The target was the DUF4326 domain-containing protein from Xanthobacter.

Target sequence: MTASEHPAPEGGRPTRVQLSRAKGWKMPENAVKVDRSTRWGNHFRVLACEDGSFEVRRNMDELWNAPEAVAESREGAIAAAVDLFHEWAMGEFGRHFRSRVRSELRGKNLACWCKLGTPCHADVLLEIANRPVCEPITTHASEKTDEASI

Starting binder sequence: GRVDEAIDRLEERFRELLASEDARLSPKAREIAREFLERLAALRRRAAERFGEERDEPLLKGVAAFAEEYVQRLAGSPFVRLLDEFLDELFQ

Backbone model:
């Protein structure tokens, strides 16, 4: 039996992986990229401004005139961008996106450039993809099956 | 470029679906789909004016976010499949 009662990827719970360009680095087994080169990327992008502040922009181009957030530090802007991604992904506009995340990313380790231990949209994707599946319980008391297990 | 070609294919598929007698297309879905095409055309014009021949990357980012929002607005309609396939194509 695996480490849990629910099917899990070999080697424990799905987790973040940090991408690297270092020589000899290889993508771990059962890992999928979720950086901005994929449709899974965080479309809330952090931009460094001339005055030392940081902007967060939804579409990451000049076609949109206003930032979604402004921060005085890079770390603050990164955290804000992840929070905005979380709100979007869990909101009504993210319903289809959540369905695709569950169908395609469930059970997979998720690789992005973000330093481990810092805020990253991959944590949001992991949560969405790997939410426990819940089944309606049987209302017949004599049929108490293992609904809490398989 | 590649992004413009993908958008051309999406627009063609939207127009074909809009012209069809598909019973799954409510008047509201048709209205939203026409809105999508109009706003997409405006986005393409602004991208061409702003970025010229270097527009592929900014256009990709803008269109991808725009398409994801319309997936929800067109939920339950056959346009969703077209948008989803377009998004997969953009990120190949």
């Amino acid at each position: 039996m695996t480490a849990s009662e629910h099917p899990a990827p070999e080697g424990g719970r799905p987790t973040r992986v940090q991408l690297s360009r270092a020589k000899g680095w290889k993508m771990p087994e059962n890992a999928v990229k979720v950086d901005r080169s994929t449709r899974w990327g965080n479309h809330f992008r952090v931009l460094a401004c001339e005055d030392g502040s940081f902007e967060v922009r939804r579409n990451m181009d000049e076609l949109w005139n206003a930032p979604e957030a402004v921060a005085e530090s890079r770390e603050g802007a990164i955290a804000a961008a992840v929070d905005l991604f979380h709100e979007w992904a869990m909101g009504e506009f993210g319903r289809h996106f959540r369905s695709r995340v569950r169908s395609e990313l469930r059970g997979k380790n998720l690789a992005c450039w973000c330093k481990l231990g810092t805020p990253c949209h991959a944590d949001v994707l992991l949560e969405i993809a790997n939410r426990p599946v819940c089944e309606p319980i049987t209302t017949h008391a004599s049929e108490k099956t293992d609904e809490a297990s398989i | 470029g590649r992004v413009d070609e993908a958008i051309d294919r999406l627009e063609e598929r939207f127009r074909e679906l809009l012209a069809s007698e598909d019973a799954r297309l409510s008047p509201k879905a048709r209205e939203i789909a026409r809105e999508f095409l109009e706003r997409l055309a405006a986005l393409r014009r602004r991208a061409a004016e702003r970025f010229g021949e270097e527009r592929d990357e900014p256009l990709l980012k803008g269109v991808a976010a725009f398409a994801e929002e319309y997936v929800q607005r067109l939920a339950g309609s056959p346009f969703v499949r077209l948008l989803d396939e377009f998004l997969d194509e953009l990120f190949q």

All structures and binding effects described here were predicted by computation, and none was measured.

## Variant 1: D84→G

The first replacement removed the side chain of D84 in binder helix 4. The starting design, which served as the running best, could not be placed reliably on the target, so D84 had no assignable contacts. The binder with D84→G was a weaker predicted hit and also lacked a dependable placement. Glycine tends to destabilize helices, which may have contributed. D84 was retained.

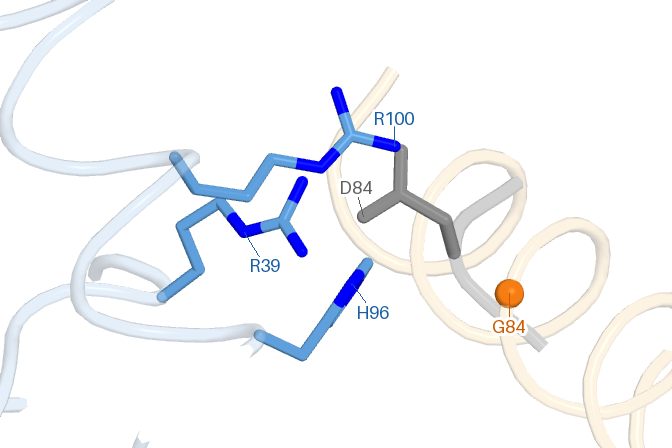
Binder replacement D84→G near target R39, H96 and R100, with the old side chain in gray, the new one in orange and target residues in blue. Only one of the repeated predictions is pictured each time, with dashes for its possible hydrogen bonds; some don't hold up in repeat predictions, and the text doesn't count them.

## Variant 2: R50→F/E69→Q/Q72→N

Binder R50 in helix 2 and E69 and Q72 in helix 3, none with established contacts, were replaced together. Against the target, this form was predicted to perform worse than the running best. Its binding mode remained unresolved, so the decline could not be traced to the two lost charges, the added ring or the shorter amide.

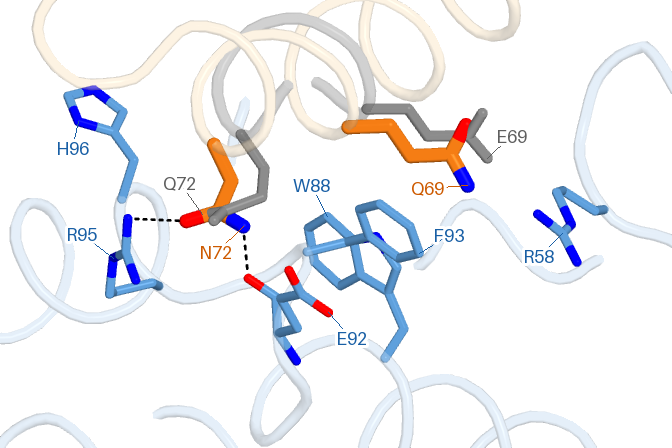
Binder replacements Q72→N and E69→Q with target R58, W88, E92, F93, R95 and H96.

## Variant 3: L87→E

An acid replaced L87 in binder helix 4, whose partners on the target were undefined. The L87→E variant performed worse than the running best in the prediction. Again, no reliable complex emerged. A charge may have been unsuitable where leucine had offered a nonpolar surface, but there were no contacts against which to check this.

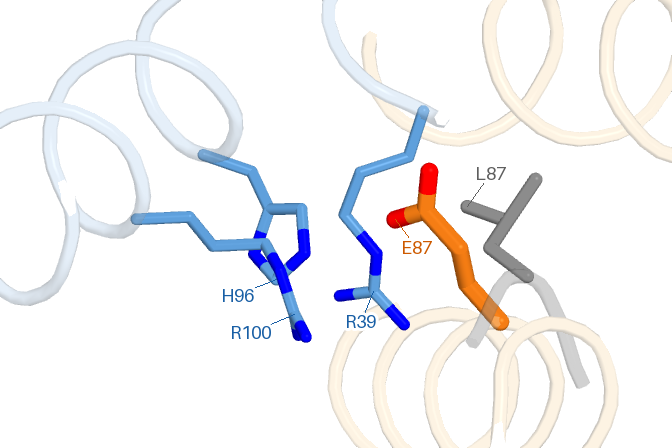
Binder replacement L87→E with target R39, H96 and R100.

## Variant 4: K61→Q

K61 in binder helix 3, also without assignable contacts, became a neutral amide. With the running best as the baseline, K61→Q raised predicted affinity. The binder now took up a well-defined position, with Q61 lying against target R36 and hydrogen-bonding to its backbone. Removing a positive charge beside this arginine probably relieved repulsion while preserving a polar group. The variant became the running best.

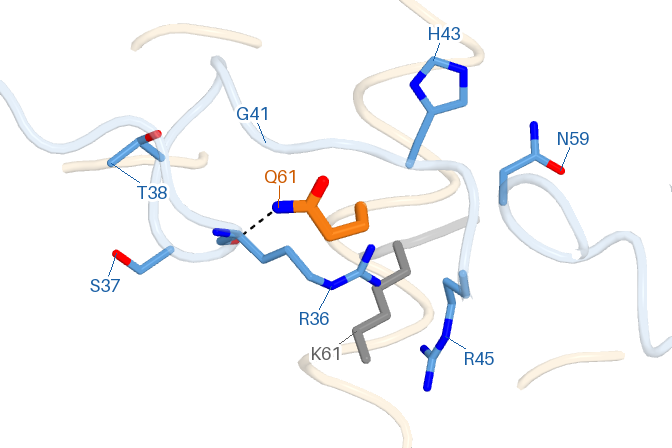
Binder replacement K61→Q with target R36, S37, T38, G41, H43, R45 and N59.

## Variant 5: E69→Y

Binder E69, in helix 3, hydrogen-bonded to target W88 and rested against target F93. The E69→Y variant was expected to bind about as well as the running best. Tyrosine kept the F93 contact but lost the hydrogen bond, and binder E68 lost its contact with target F97. An aromatic ring beside F93 may have offset these losses. The replacement was not carried forward.

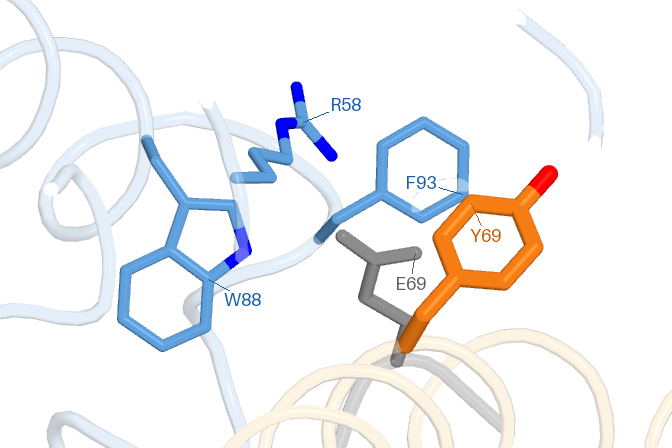
Binder replacement E69→Y with target R58, W88 and F93.

## Variant 6: L60→Y

L60 in binder helix 3 only grazed target R36. The binder with L60→Y was a weaker predicted hit than the running best, and its position on the target became uncertain. Loss of so slight a contact did not explain the result, although a broad, rigid ring may have been hard to accommodate there. L60 stayed.

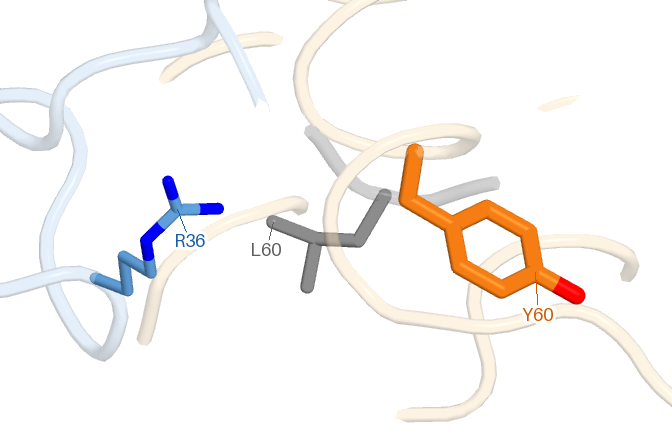
Binder replacement L60→Y with target R36.

## Variant 7: V71→L

V71 in binder helix 3 sat against target H96. The V71→L form was modelled as performing better than the running best. Leucine maintained the H96 contact, and binder D84 gained a contact with target R100. The larger nonpolar side chain may have filled the space beside the histidine more fully and helped seat helix 4. This variant became the running best.

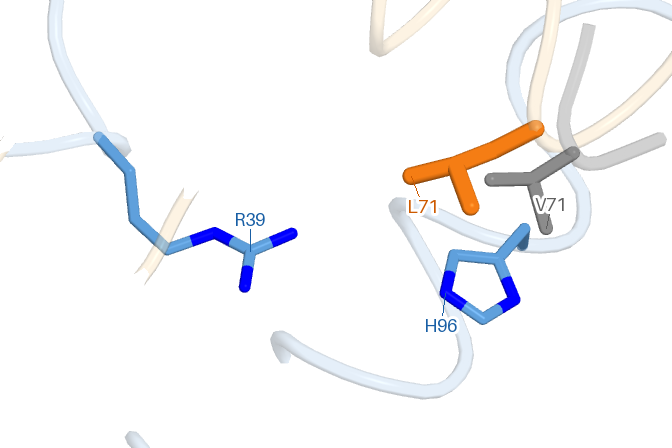
Binder replacement V71→L with target R39 and H96.

## Variant 8: L43→V

L43 in binder helix 2, which lay against target D61, was shortened to valine. The L43→V variant was predicted to perform on par with the running best. Valine no longer contacted D61 and only brushed target M60, suggesting that the leucine contact had contributed little. L43 was kept.

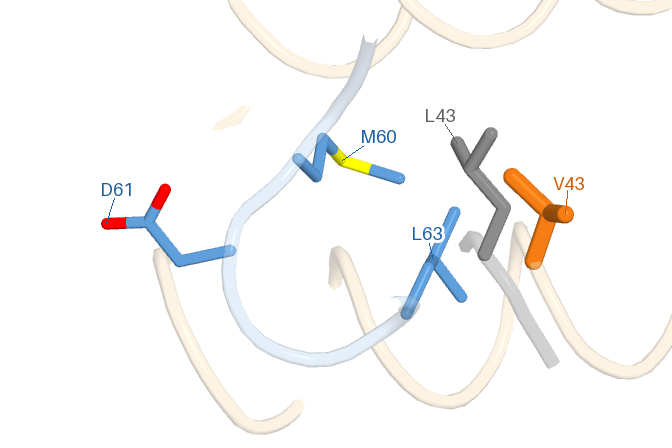
Binder replacement L43→V with target M60, D61 and L63.

## Variant 9: E12→R/L87→I

Binder E12, in helix 1, had no persistent target contact, whereas L87, in helix 4, leaned on target R39. Relative to the running best, E12→R/L87→I raised computed affinity. R12 likewise made no lasting contact, and I87 remained against R39. Elsewhere, binder R50 gained a contact with target L63, while binder F51 lost one with target M60. These shifts did not clearly explain the gain, and neither replacement could be credited alone. Both were carried forward.

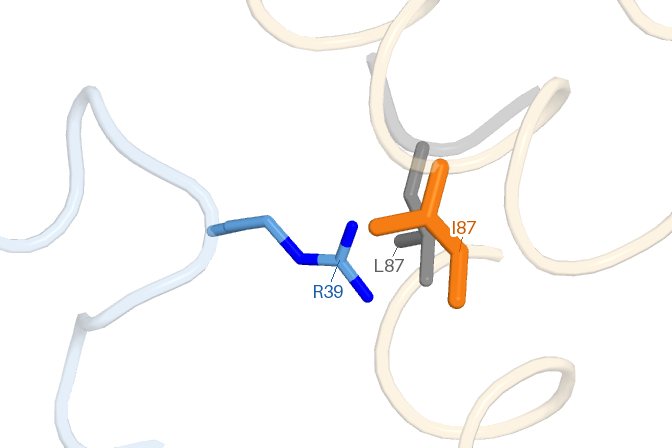
Binder replacement L87→I with target R39.

## Variant 10: E68→R

E68 in binder helix 3 formed a salt bridge with target R39 and lay against target W88 and F97. The E68→R variant was expected to bind less tightly than the running best. Arginine kept the W88 contact and hydrogen-bonded to the R39 backbone, but the salt bridge and F97 contact disappeared. Binder R50 and E69 also lost their respective contacts with target L63 and F93. Turning an attractive charge pair into a repulsive one was the likely cause, and E68 was retained.

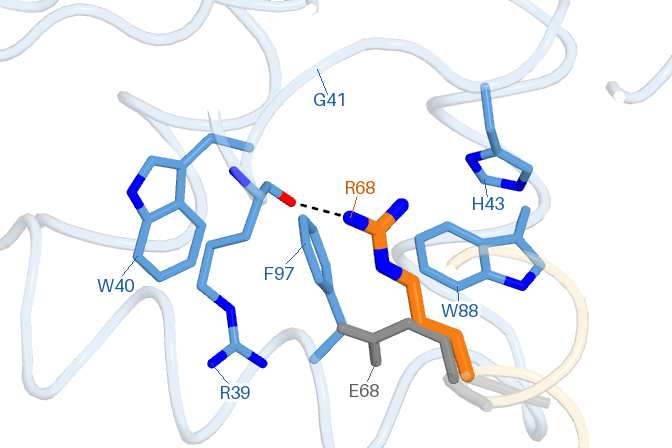
Binder replacement E68→R with target R39, W40, G41, H43, W88 and F97.

## Variant 11: L60→R/A65→V/L71→I

All three replacements fell in binder helix 3. L60 by now had no consistent target contact, while A65 touched target H43 and L71 touched target H96. The binder with L60→R/A65→V/L71→I was a stronger predicted hit than the running best. R60 lightly contacted target R36 and S37, and V65 and I71 kept their predecessors' partners. The branched side chains may have fitted the two histidines more closely, although the individual effects were not separated. All three entered the running best.

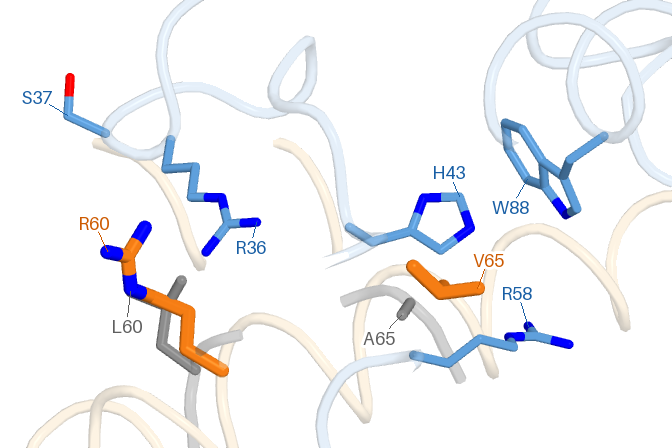
Binder replacements A65→V and L60→R with target R36, S37, H43, R58 and W88.

## Variant 12: D88→Y

D88 in binder helix 4 formed salt bridges with target R39 and R100. Against the target, the D88→Y form was predicted to perform on a par with the running best. Tyrosine made no sustained target contact, and binder D84 also lost its salt bridge to R39. The contacts did not explain this tolerance, though salt bridges exposed to water often contribute little net stability. D88 was kept.

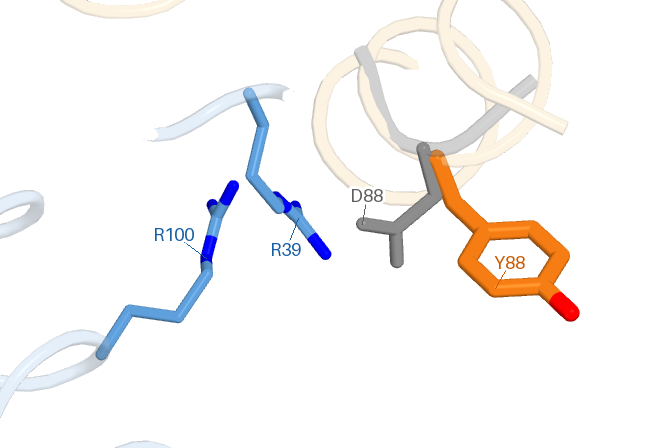
Binder replacement D88→Y with target R39 and R100.

## Variant 13: L43→I/E68→N/E69→V

Binder L43, in helix 2, made marginal contact with target M60. In helix 3, E68 paired with target R39, touched W88 and F97, and hydrogen-bonded to the F97 backbone. Binder E69 paired with target R58, hydrogen-bonded to W88 and touched F93.

The L43→I/E68→N/E69→V variant performed far worse than the running best in the prediction. I43 had no stable contact, N68 retained only target W88, and V69 only target F93. Losing the salt bridges and hydrogen bonds of both glutamates probably mattered most, although no replacement was isolated. None was adopted.

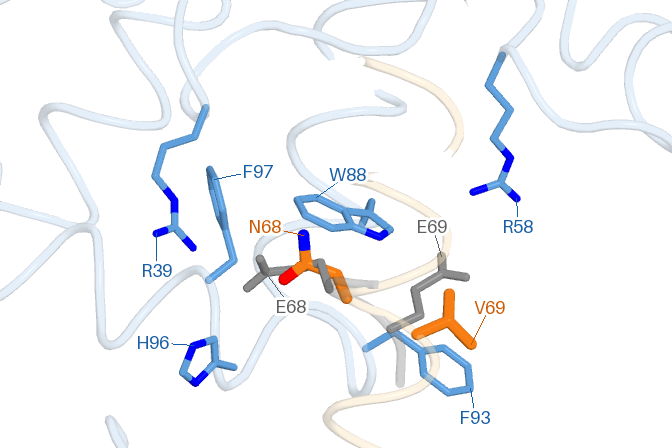
Binder replacements E68→N and E69→V with target R39, R58, W88, F93, H96 and F97.

## Variant 14: Q61→R/E68→D/F91→Q

In binder helix 3, Q61 hydrogen-bonded to the backbone of target R36 and touched N59, while E68 engaged target R39, W88 and F97. In helix 4, F91 covered target S37, T38 and R39.

Compared with the running best, Q61→R/E68→D/F91→Q sharply lowered predicted affinity, and the binder could no longer be positioned reliably. A positive charge restored near target R36, an acid with shorter reach and the loss of an aromatic surface were all plausible causes. Their shares could not be distinguished, and the running best was unchanged.

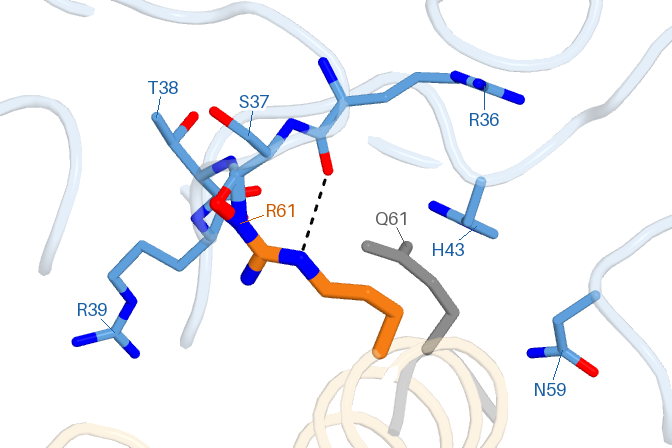
Binder replacement Q61→R with target R36, S37, T38, R39, H43 and N59.

## Variant 15: E69→L

This replacement altered only binder E69, with its salt bridge to target R58, hydrogen bond to W88 and contact with F93. The E69→L variant was expected to bind less tightly than the running best. Leucine preserved just the F93 contact and apparently could not make up for the polar interactions. Tyrosine had been tolerated here, but it offered an aromatic ring and was tried in a design without the R58 salt bridge. E69 stayed.

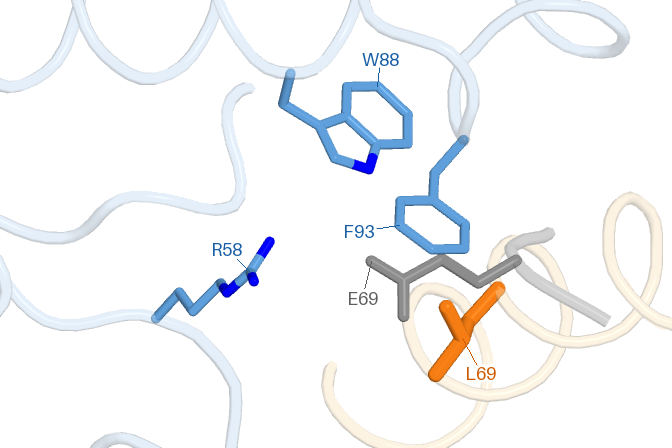
Binder replacement E69→L with target R58, W88 and F93.

## Variant 16: Q61→M

Methionine replaced Q61 in binder helix 3, which hydrogen-bonded to the backbone of target R36 and rested against N59. The binder with Q61→M was a stronger predicted hit than the running best. M61 gave up the hydrogen bond but contacted target R36, G41, H43 and N59. Its flexible, uncharged side chain probably fitted this loop-lined site well enough to outweigh the lost bond. The variant became the running best.

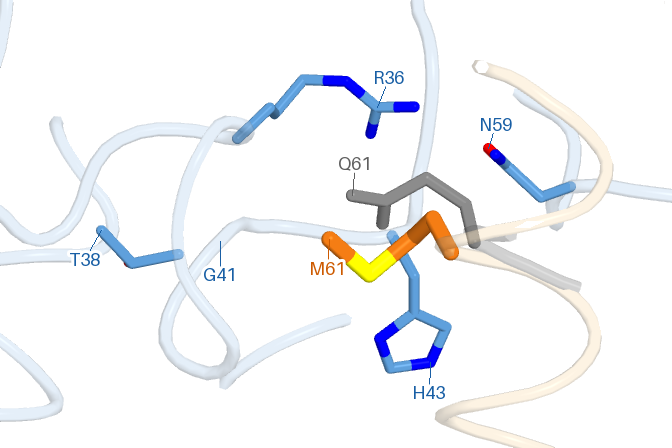
Binder replacement Q61→M with target R36, T38, G41, H43 and N59.

## Variant 17: L43→Q

L43 in binder helix 2, now resting on target M60, was exchanged for a polar residue. The L43→Q form was modelled as performing about as well as the running best. Glutamine only skimmed M60. Together with the valine result, this suggested that close packing at this position mattered little. L43 was retained.

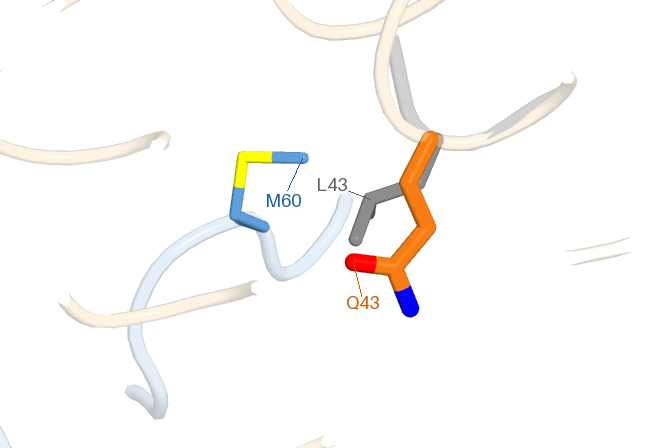
Binder replacement L43→Q with target M60.

## Variant 18: E68→L

Leucine replaced binder E68, which paired with target R39, lay against W88 and F97, and hydrogen-bonded to the F97 backbone. The E68→L variant was predicted to perform worse than the running best. Leucine preserved both aromatic contacts but neither polar interaction, indicating that the carboxylate probably mattered beyond the packing of the side chain. E68 was kept.

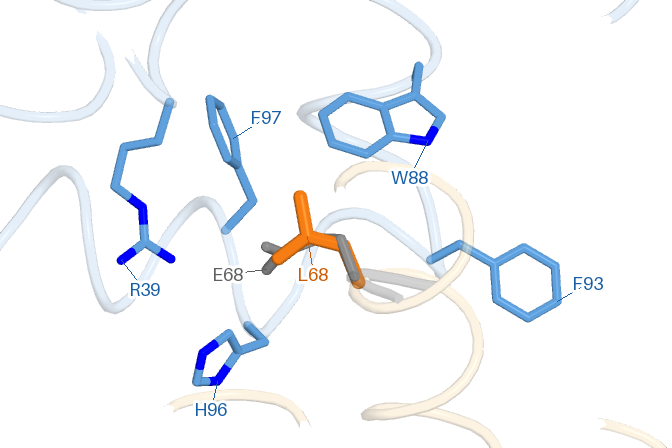
Binder replacement E68→L with target R39, W88, F93, H96 and F97.

## Final design

The best design overall was variant 16, which differed from the start by E12→R/L60→R/K61→M/A65→V/V71→I/L87→I. It was predicted to bind far better than the starting design, through a confidently modelled interface.

Final binder sequence: GRVDEAIDRLERRFRELLASEDARLSPKAREIAREFLERLAALRRRAAERFGEERDEPLRMGVAVFAEEYIQRLAGSPFVRLLDEFIDELFQ

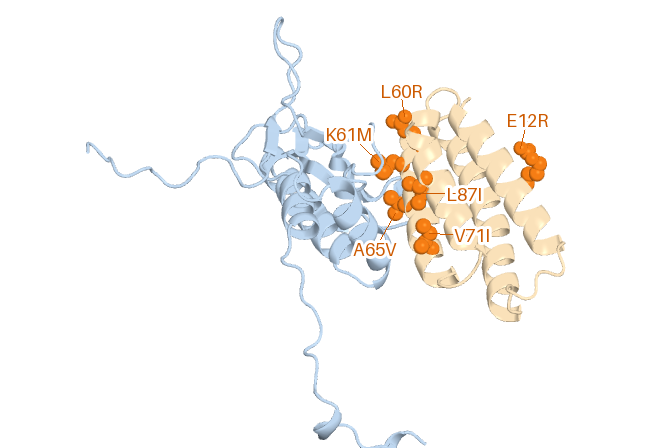
The final complex, with the target in pale blue, the binder in pale orange and side chains that differ from the start as orange spheres.

## What the target favored

The predictions favored an interface centered on binder helix 3, with glutamates at positions 68 and 69. These paired with target R39 and R58, respectively, while lying against the aromatic patch of target W88, F93 and F97. Binder position 61 did best with an uncharged side chain, methionine above glutamine, against target R36, G41, H43 and N59. Nonpolar V65 and I71 met target H43 and H96, although they were introduced as part of a group.

In binder helix 4, the favored design presented D84 and D88 to target R39 and R100, I87 to R39, and F91 to S37, T38 and R39. Helix 2 contacted target M60 and L63. Binder positions 43 and 88 appeared permissive, since their contacts could be weakened or lost with little predicted effect.

The predictions argued against a positive charge at binder position 61 or 68, leucine in place of E68 or E69, and tyrosine at 60. Glycine at 84 and glutamate at 87 were also disfavored, though only in a design whose placement on the target was uncertain.